# Fitting a helical minibinder to an Fe-S oxidoreductase

A tryptophan in a loop, close to a proline and a phenylalanine, is the most distinctive residue of this site on an Fe-S oxidoreductase from Chloroflexota. Nearby helices and strands add more nonpolar surface. The starting binder had 76 residues, arranged as an N-terminal loop and three helices. All structures were predicted, and calculation rather than experiment decided whether a mutation strengthened binding, weakened it or left it alone.

Target sequence, possibly a single domain: MTTHDYESEEIFKLDLEKYGVTHLEGENILTLNEQAMDTLLEALGNDDISLTVSLPCTPDVMFELLSTSECRRCGKCCQPNPLNPASPGIEVFKEELTEIARYLQVPYEMIEKKTMPGKFVPHPFGWTGLSSTRWLPLPCPFFDYEQNICGIHSVRPVVCRIHPIIFIGDNSSFSIKLNCDYGKDLIKTAYDRVKKNDPDCEIIL

Starting binder sequence: SFFFGINIVQYVIFRLRLKYEDKKDVLEDLKKFKEFLTKLYEKEKGKMSEEDREYMEDQIKFAKRFIRELKEYLGL

In silico complex, binder last:
Amino acid sequence: MTTHDYESEEIFKLDLEKYGVTHLEGENILTLNEQAMDTLLEALGNDDISLTVSLPCTPDVMFELLSTSECRRCGKCCQPNPLNPASPGIEVFKEELTEIARYLQVPYEMIEKKTMPGKFVPHPFGWTGLSSTRWLPLPCPFFDYEQNICGIHSVRPVVCRIHPIIFIGDNSSFSIKLNCDYGKDLIKTAYDRVKKNDPDCEIIL
Amino acid sequence: SFFFGINIVQYVIFRLRLKYEDKKDVLEDLKKFKEFLTKLYEKEKGKMSEEDREYMEDQIKFAKRFIRELKEYLGL
Repeated sequence: MTTHDYESEEIFKLDLEKYGVTHLEGENILTLNEQAMDTLLEALGNDDISLTVSLPCTPDVMFELLSTSECRRCGKCCQPNPLNPASPGIEVFKEELTEIARYLQVPYEMIEKKTMPGKFVPHPFGWTGLSSTRWLPLPCPFFDYEQNICGIHSVRPVVCRIHPIIFIGDNSSFSIKLNCDYGKDLIKTAYDRVKKNDPDCEIIL
Repeated sequence: SFFFGINIVQYVIFRLRLKYEDKKDVLEDLKKFKEFLTKLYEKEKGKMSEEDREYMEDQIKFAKRFIRELKEYLGL
């Protein structure tokens, strides 16, 4: 589920009003100076708002984005999205749950019982054949509330590894969730790249 | 969708970069993954919905393009 379902669109517009930036809806925010960009990202980063980055998904772009920053372990992606209360959570592969069980040194069945049945799909990790999935609910049962971080970070599922990057439509562009501290770093990297060498790039609010 | 919300290129880059750290290894594993997807599509396309077939075709097309671009990036 994207952050732009029916309830998300209504709350998104209310949040733009709340922060006084309704004039930026659908606009290319790269025209803002760096200080204005930082102010915008801080103001909007407390809500589940995604920015759309219109960058080509090429090796040089992807390697730059993936190499300039890393997850700050803020824990925000481990919590439910209040804008989508019906969400079953995060879809994960059985093989990923097996790795979590091994990491936590518990029987697989203890991990499996914290999940709901999923579906039977091709495995995208390069293994042959089909695999089953399960739904890992949010709030995530593996979140460490004492340290306020993911308790399984080193073995987290691929969905959690690619967060906050979400592809929209075809493979020509991607979206980045703003309520993620790593997401703010990625947006600033995209902003700096456009200022430097990609005049056709857009970051649309 | 048929793919669990993951882009094939993002998956390959993210996974292989963490494991191998050599971009030539990324190229070789991406070639293998594209071959896997092509074979899976040929085997299963009769059972797929139109939406899933379109998605698989787009991912295979993108993988071919990304492989070409990665070769160029590496000077190969």

Every mutation was made in the binder, and each mutant was built from and compared with the best design so far.

## 1. F36S and F66Y

The calculation strongly disfavored F36S with F66Y and could not place the mutant reliably. Binder F36, in helix 2, had rested against target W127 and T128, while F66, in helix 3, covered target C57, T58 and P59. Serine removes a ring and tyrosine adds a hydroxyl, so either could have spoiled nonpolar packing.

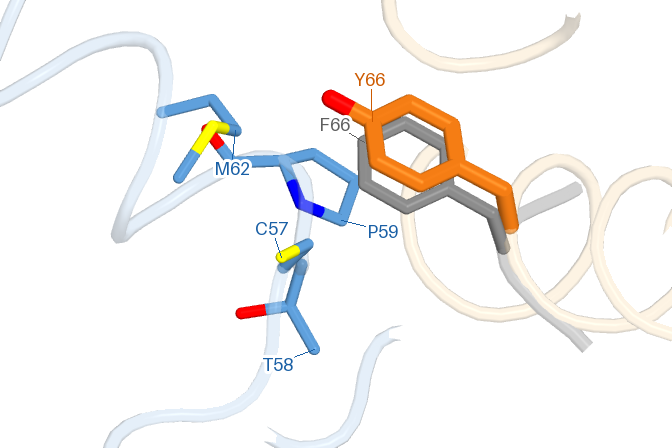
F66Y beside target C57, T58, P59 and M62, with the old side chain gray, the new one orange and target residues blue. These views use one predicted model apiece and draw its polar contacts as dashes; some don't hold up in repeat predictions, and the text doesn't count them.

## 2. G5W, E69T and Y73K

With G5W, E69T and Y73K, the modelled interface deteriorated sharply, leaving no dependable pose. Binder G5, in the loop, had made no lasting contact. In helix 3, E69 had touched target P59, and Y73 had covered target P59, D60 and F63. Losing that ring may have hurt, as may crowding the loop with tryptophan.

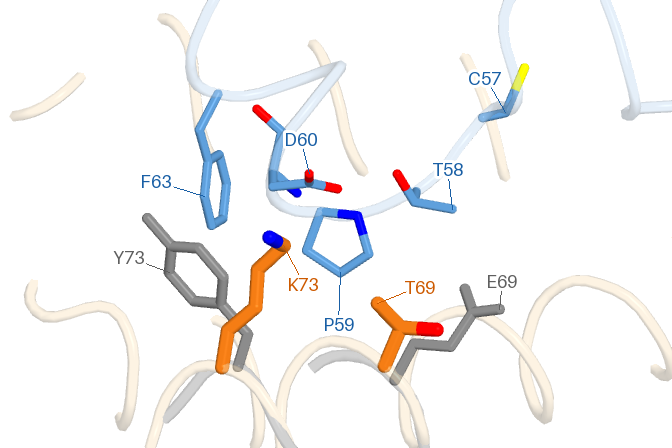
Y73K and E69T, overlaid on the earlier pose, near target P59, D60 and F63.

## 3. G5V, L40P and F62W

G5V, L40P and F62W were heavily disfavored together, and the binder's position became uncertain. Binder L40 had met target P122, and F62 had met target C57 and N171. Proline tends to break helices, making position 40 in helix 2 a suspect, although the bulkier residues at 5 and 62 could also have contributed.

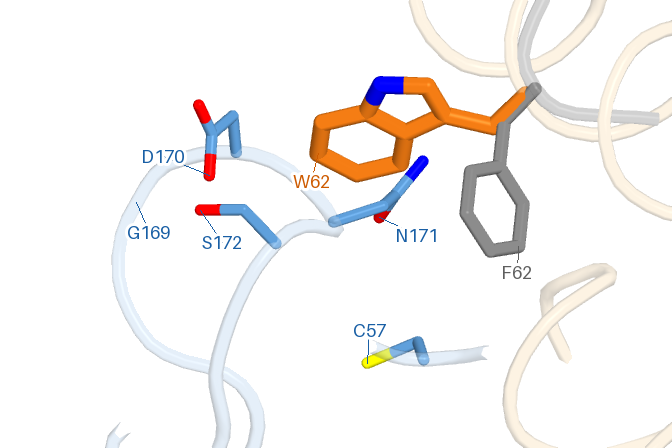
F62W, overlaid on the earlier pose, near target C57 and N171.

## 4. F4H and Q59L

The pairing of F4H and Q59L was also strongly disfavored, with no trustworthy binding geometry. Binder F4 had lacked a stable target contact, whereas Q59, in helix 3, had hydrogen-bonded to target N171. Leucine cannot make that side-chain bond, but its effect could not be separated from the histidine's.

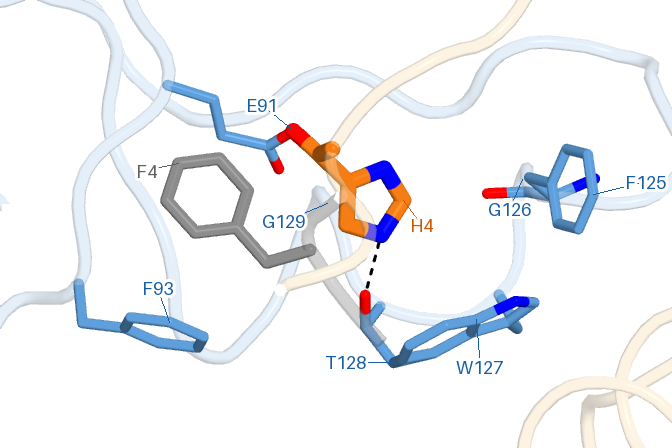
F4H with target E91, F93 and the loop from F125 to G129.

## 5. F4I

F4I left the modelled interface about as good as before and was not kept. The isoleucine only grazed target E91 and W135. The binder shifted, bringing its I6, R15 and R17 against target F93, F125 and L66, respectively, with no net benefit.

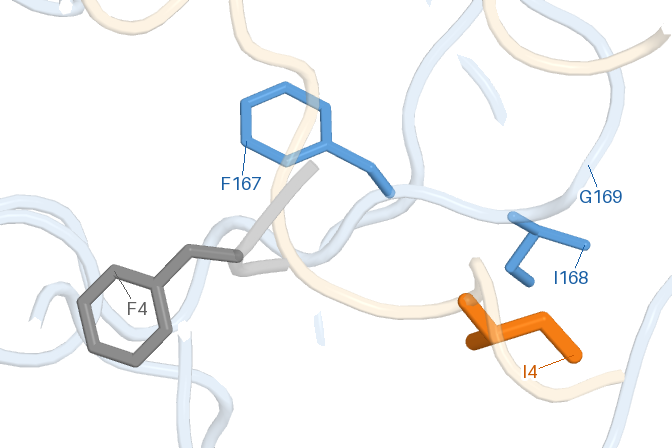
F4I near target F167, I168 and G169, with the old binder overlaid on the new pose.

## 6. F4W

The calculation disfavored F4W and gave it no reliable pose. Since binder F4 had held no lasting contact, lost packing offered no explanation. The loop may simply have accommodated tryptophan less easily than phenylalanine or isoleucine.

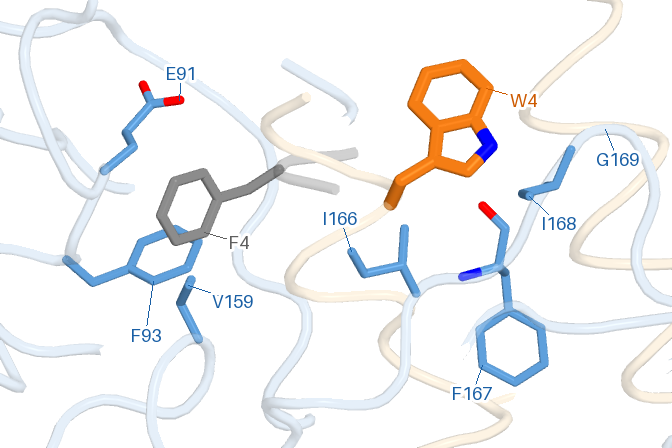
F4W, overlaid on the earlier pose, near target E91, F93, V159 and F167.

## 7. F3K

F3K was favored and became the best design so far. Binder F3 had lain against target P124, whereas the lysine merely brushed target K119. As the binder moved, its F66 reached target M62 and its N7 left target F167. The lysine's own contact did not explain the gain, which may have come from this repositioning.

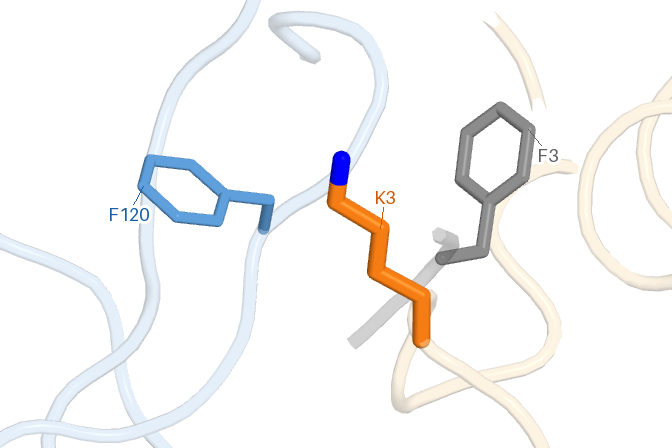
F3K near target F120, with the old binder overlaid on the new pose.

## 8. I6F

The modelled interface deteriorated with I6F. Binder I6, in the loop, had only skimmed target E91, and the new ring settled against target F93. However, binder F62 and F66 both lost target C57, and F66 also lost target M62. A local gain apparently came at the expense of helix 3.

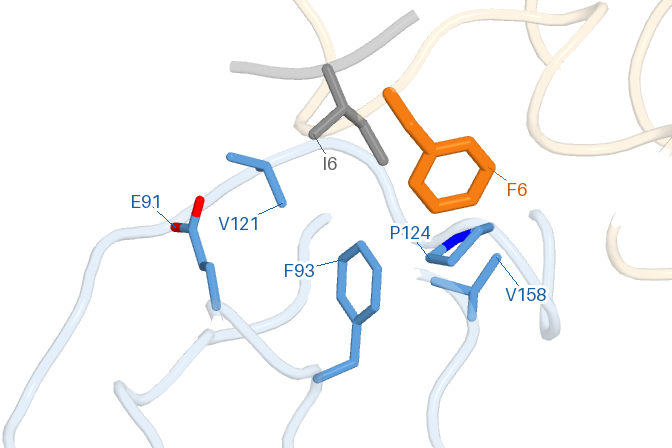
I6F among target E91, F93, V121, P124 and V158.

## 9. R17A and L40F

R17A with L40F improved the modelled interface, and both were carried forward. In helix 1, R17 had leaned on target F63, whereas alanine lightly touched target M62, F63 and L66. In helix 2, F40 kept leucine's contact with target P122 and extended to target G129 and L130.

Binder F14 also gained target F174, and Q10 hydrogen-bonded to the backbone of target N171. A larger ring at 40 and less bulk at 17 may each have improved the fit.

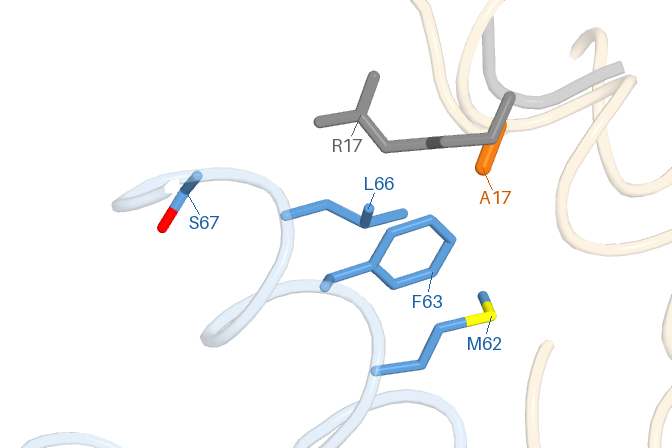
R17A facing target M62, F63, L66 and S67.

## 10. Q10I and Y11K

The calculation favored Q10I with Y11K, giving a new best design so far. In helix 1, Q10 had contacted target C57 and F167 and bonded to the backbone of target N171 and S173. Isoleucine instead nestled against target F167 and F174, a natural setting for a hydrocarbon side chain.

Binder Y11 had touched target F93, P124, F125 and V158 and hydrogen-bonded to target E96. Lysine lay along target F93, V158 and V159, while binder I8 gained target P122. Better nonpolar fit may have outweighed the lost hydrogen bonds.

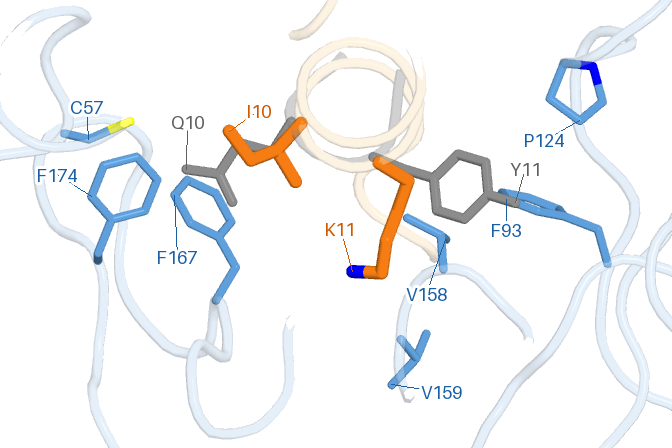
Y11K and Q10I with target F93, V158, V159, F167 and F174.

## 11. K32E

K32E made no appreciable difference to the modelled interface and was set aside. Both lysine and glutamate at this helix 2 position rested against target W127, suggesting that the contact depended more on their carbon chains than on charge.

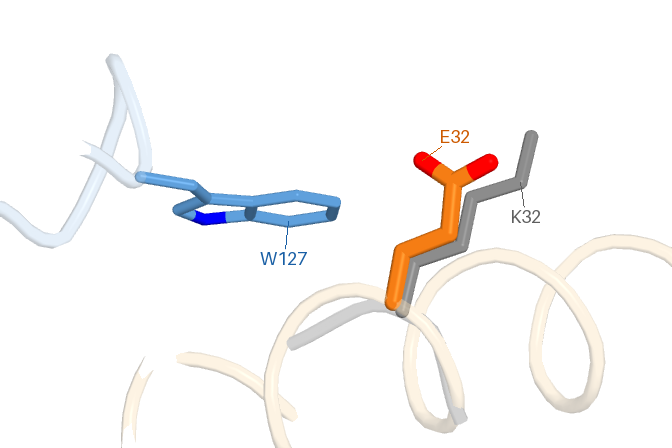
K32E beside target W127.

## 12. K32I, F36Y and Q59E

The modelled interface improved with K32I, F36Y and Q59E, and all three were retained. Binder I32 still met target W127. Y36 preserved phenylalanine's contacts with target P122, H123, W127 and T128, adding hydrogen bonds to the backbone of target H123 and G129. Binder Q59 no longer had a steady partner, and glutamate only brushed target N171.

The tyrosine hydroxyl offered the most plausible explanation, since loops often leave backbone groups free to bond, but it was not tested alone.

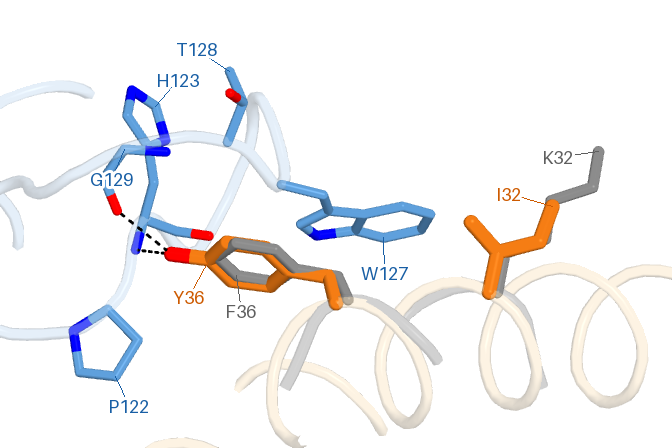
F36Y and K32I along target P122, H123, W127, T128 and G129.

## 13. I6F and K23Y

I6F combined with K23Y was disfavored. Binder I6 now sat against target E91 and F93, and phenylalanine additionally reached target V121, T133 and V159. In helix 2, Y23 met target F63 just as lysine had. These contacts did not explain the decline, though it agreed with the result for I6F alone.

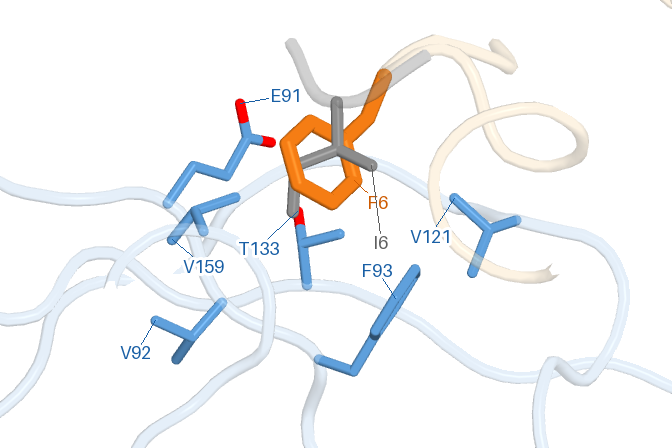
I6F among target E91, F93, V121, T133 and V159.

## 14. F2P, F62L and F66M

A large deterioration of the modelled interface followed F2P, F62L and F66M. Binder position 2 traded target F120 for a glancing touch on target F125. In helix 3, L62 kept target N171 but lost C57 and F167, while M66 kept target P59 but lost T58 and M62. The binder moved, and its I6 and I8 lost contacts too. The smaller replacements probably could not cover the surface that the rings had.

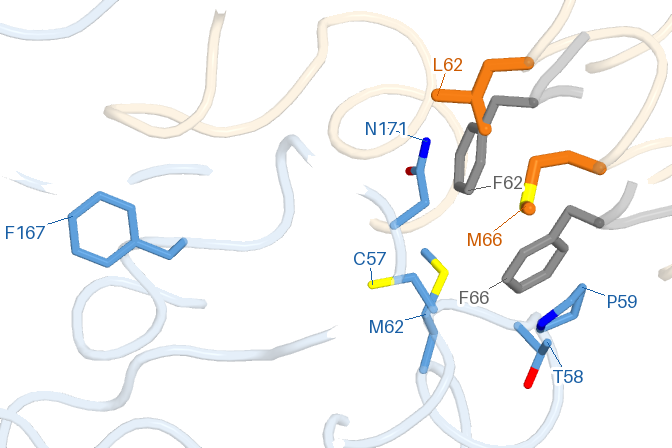
F66M and F62L with target C57, T58, P59, M62, F167 and N171.

## 15. F14Y and F62L

F14Y with F62L was strongly disfavored, and no credible pose emerged. Binder F14, in helix 1, had occupied a pocket formed by target M62, L66, I162, I165 and F174. A hydroxyl would probably be costly in such nonpolar surroundings, but F62L again removed a ring, so the cause remained ambiguous.

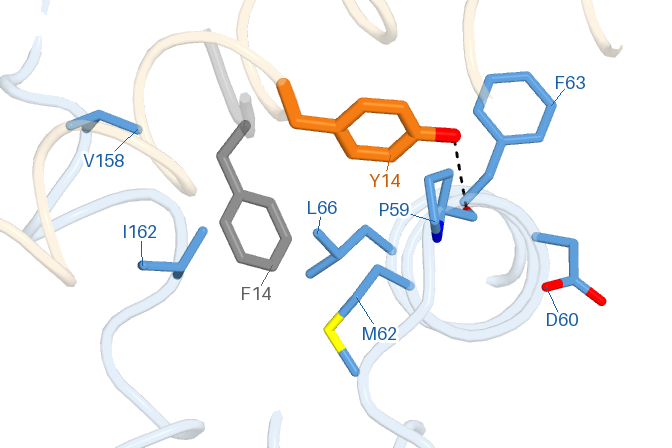
F14Y near target M62, F63, L66, V158 and I162.

## 16. K11E, F14S and E69L

The calculation disfavored K11E, F14S and E69L together. Binder E11 kept target F93 and V158 but lost V159 and brought its negative charge near target E96. S14 only skimmed the pocket that phenylalanine had filled, and binder I10 lost target F174. L69 added target T58 to its contact with P59. Repulsion and a poorly filled pocket probably outweighed that addition.

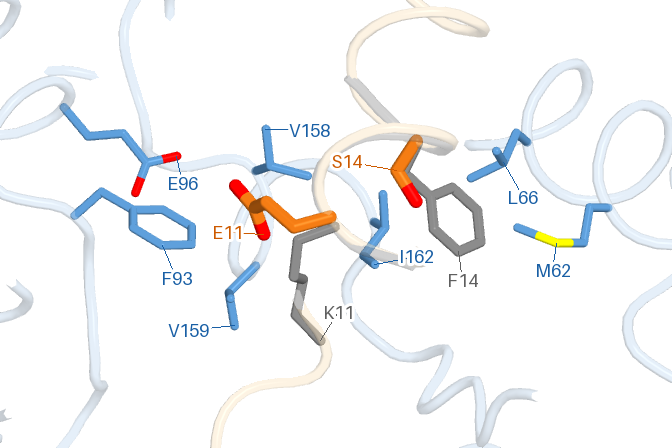
F14S and K11E with target M62, L66, F93, E96, V158 and I162.

## 17. R15E

R15E alone caused the modelled interface to deteriorate sharply. Like arginine, glutamate at this helix 1 position touched target F125, but it placed a negative charge close to target E96. Contacts rearranged: among other changes, binder I10 and F14 lost target F174, and L16 lost target W127. Charge repulsion was the likely trigger.

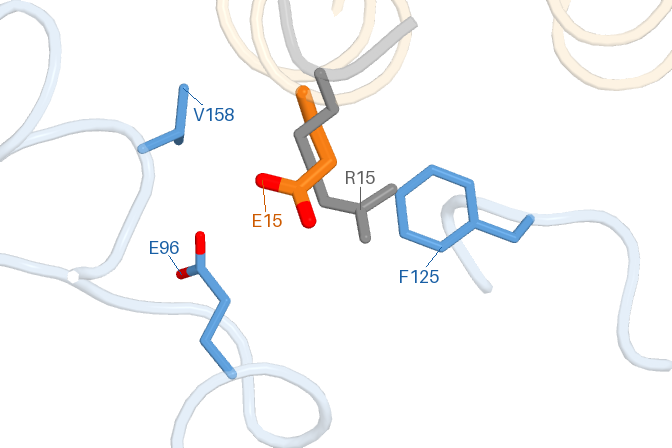
R15E near target E96, F125 and V158.

## 18. L16P and A17E

L16P with A17E was heavily disfavored, and the binder could not be placed with confidence. Binder L16 had rested on target W127, and A17 had just reached target M62, F63 and L66. Proline could have distorted helix 1, while glutamate would have pointed a charge toward nonpolar surface.

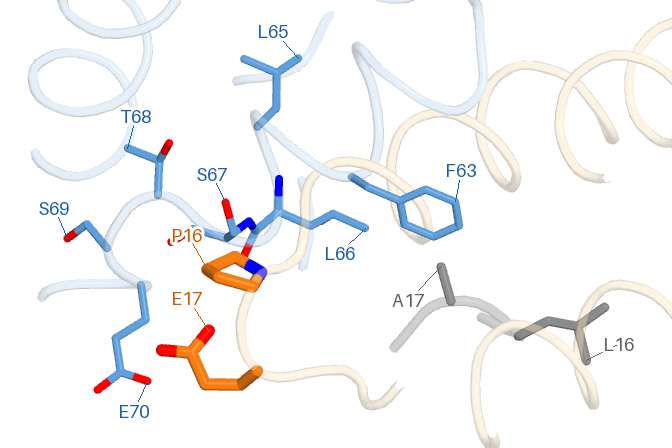
A17E and L16P, overlaid on the earlier pose, near target F63, L66 and E70.

## What the target wants from a binder

The best design overall was mutant 12, carrying F3K, Q10I, Y11K, R17A, K32I, F36Y, L40F and Q59E. The calculation favored it by a wide margin over the start and predicted its interface with confidence.

Final binder sequence: SFKFGINIVIKVIFRLALKYEDKKDVLEDLKIFKEYLTKFYEKEKGKMSEEDREYMEDEIKFAKRFIRELKEYLGL

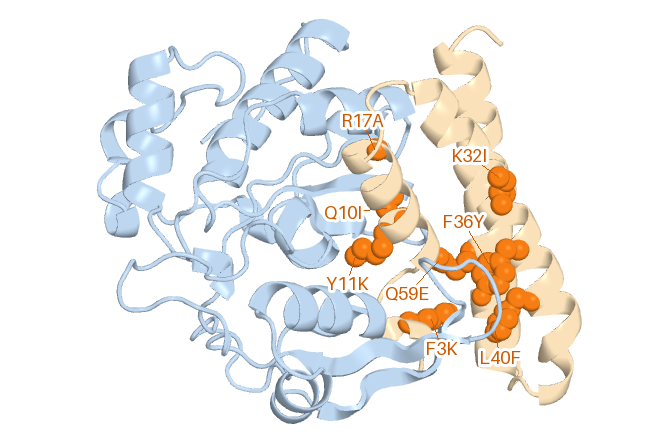
The final complex, with the target pale blue, the binder pale orange and side chains that differ from the start shown as orange spheres.

The predictions favored a broad, largely nonpolar interface, although most preferences were inferred from combined mutations. Helix 1 did best with isoleucine at 10 against target F167 and F174, phenylalanine at 14 in the hydrophobic pocket, and alanine at 17. Positively charged residues suited 11 and 15, near target E96.

Binder L16 and I32 supplied nonpolar surface for target W127. Tyrosine at 36 combined packing with backbone hydrogen bonds to that loop, and phenylalanine at 40 reached target G129 and L130. In helix 3, the predictions favored keeping aromatic rings at 62, 66 and 73, along the target surface from C57 to F63.

The calculations argued against an acidic residue at 15 and probably at 11, tryptophan at 4, phenylalanine at 6, prolines within the helices, and shrinking the aromatic anchors. Added contacts or hydrogen bonds were no guarantee of better predicted binding, which appeared to depend on how the whole binder sat on the target.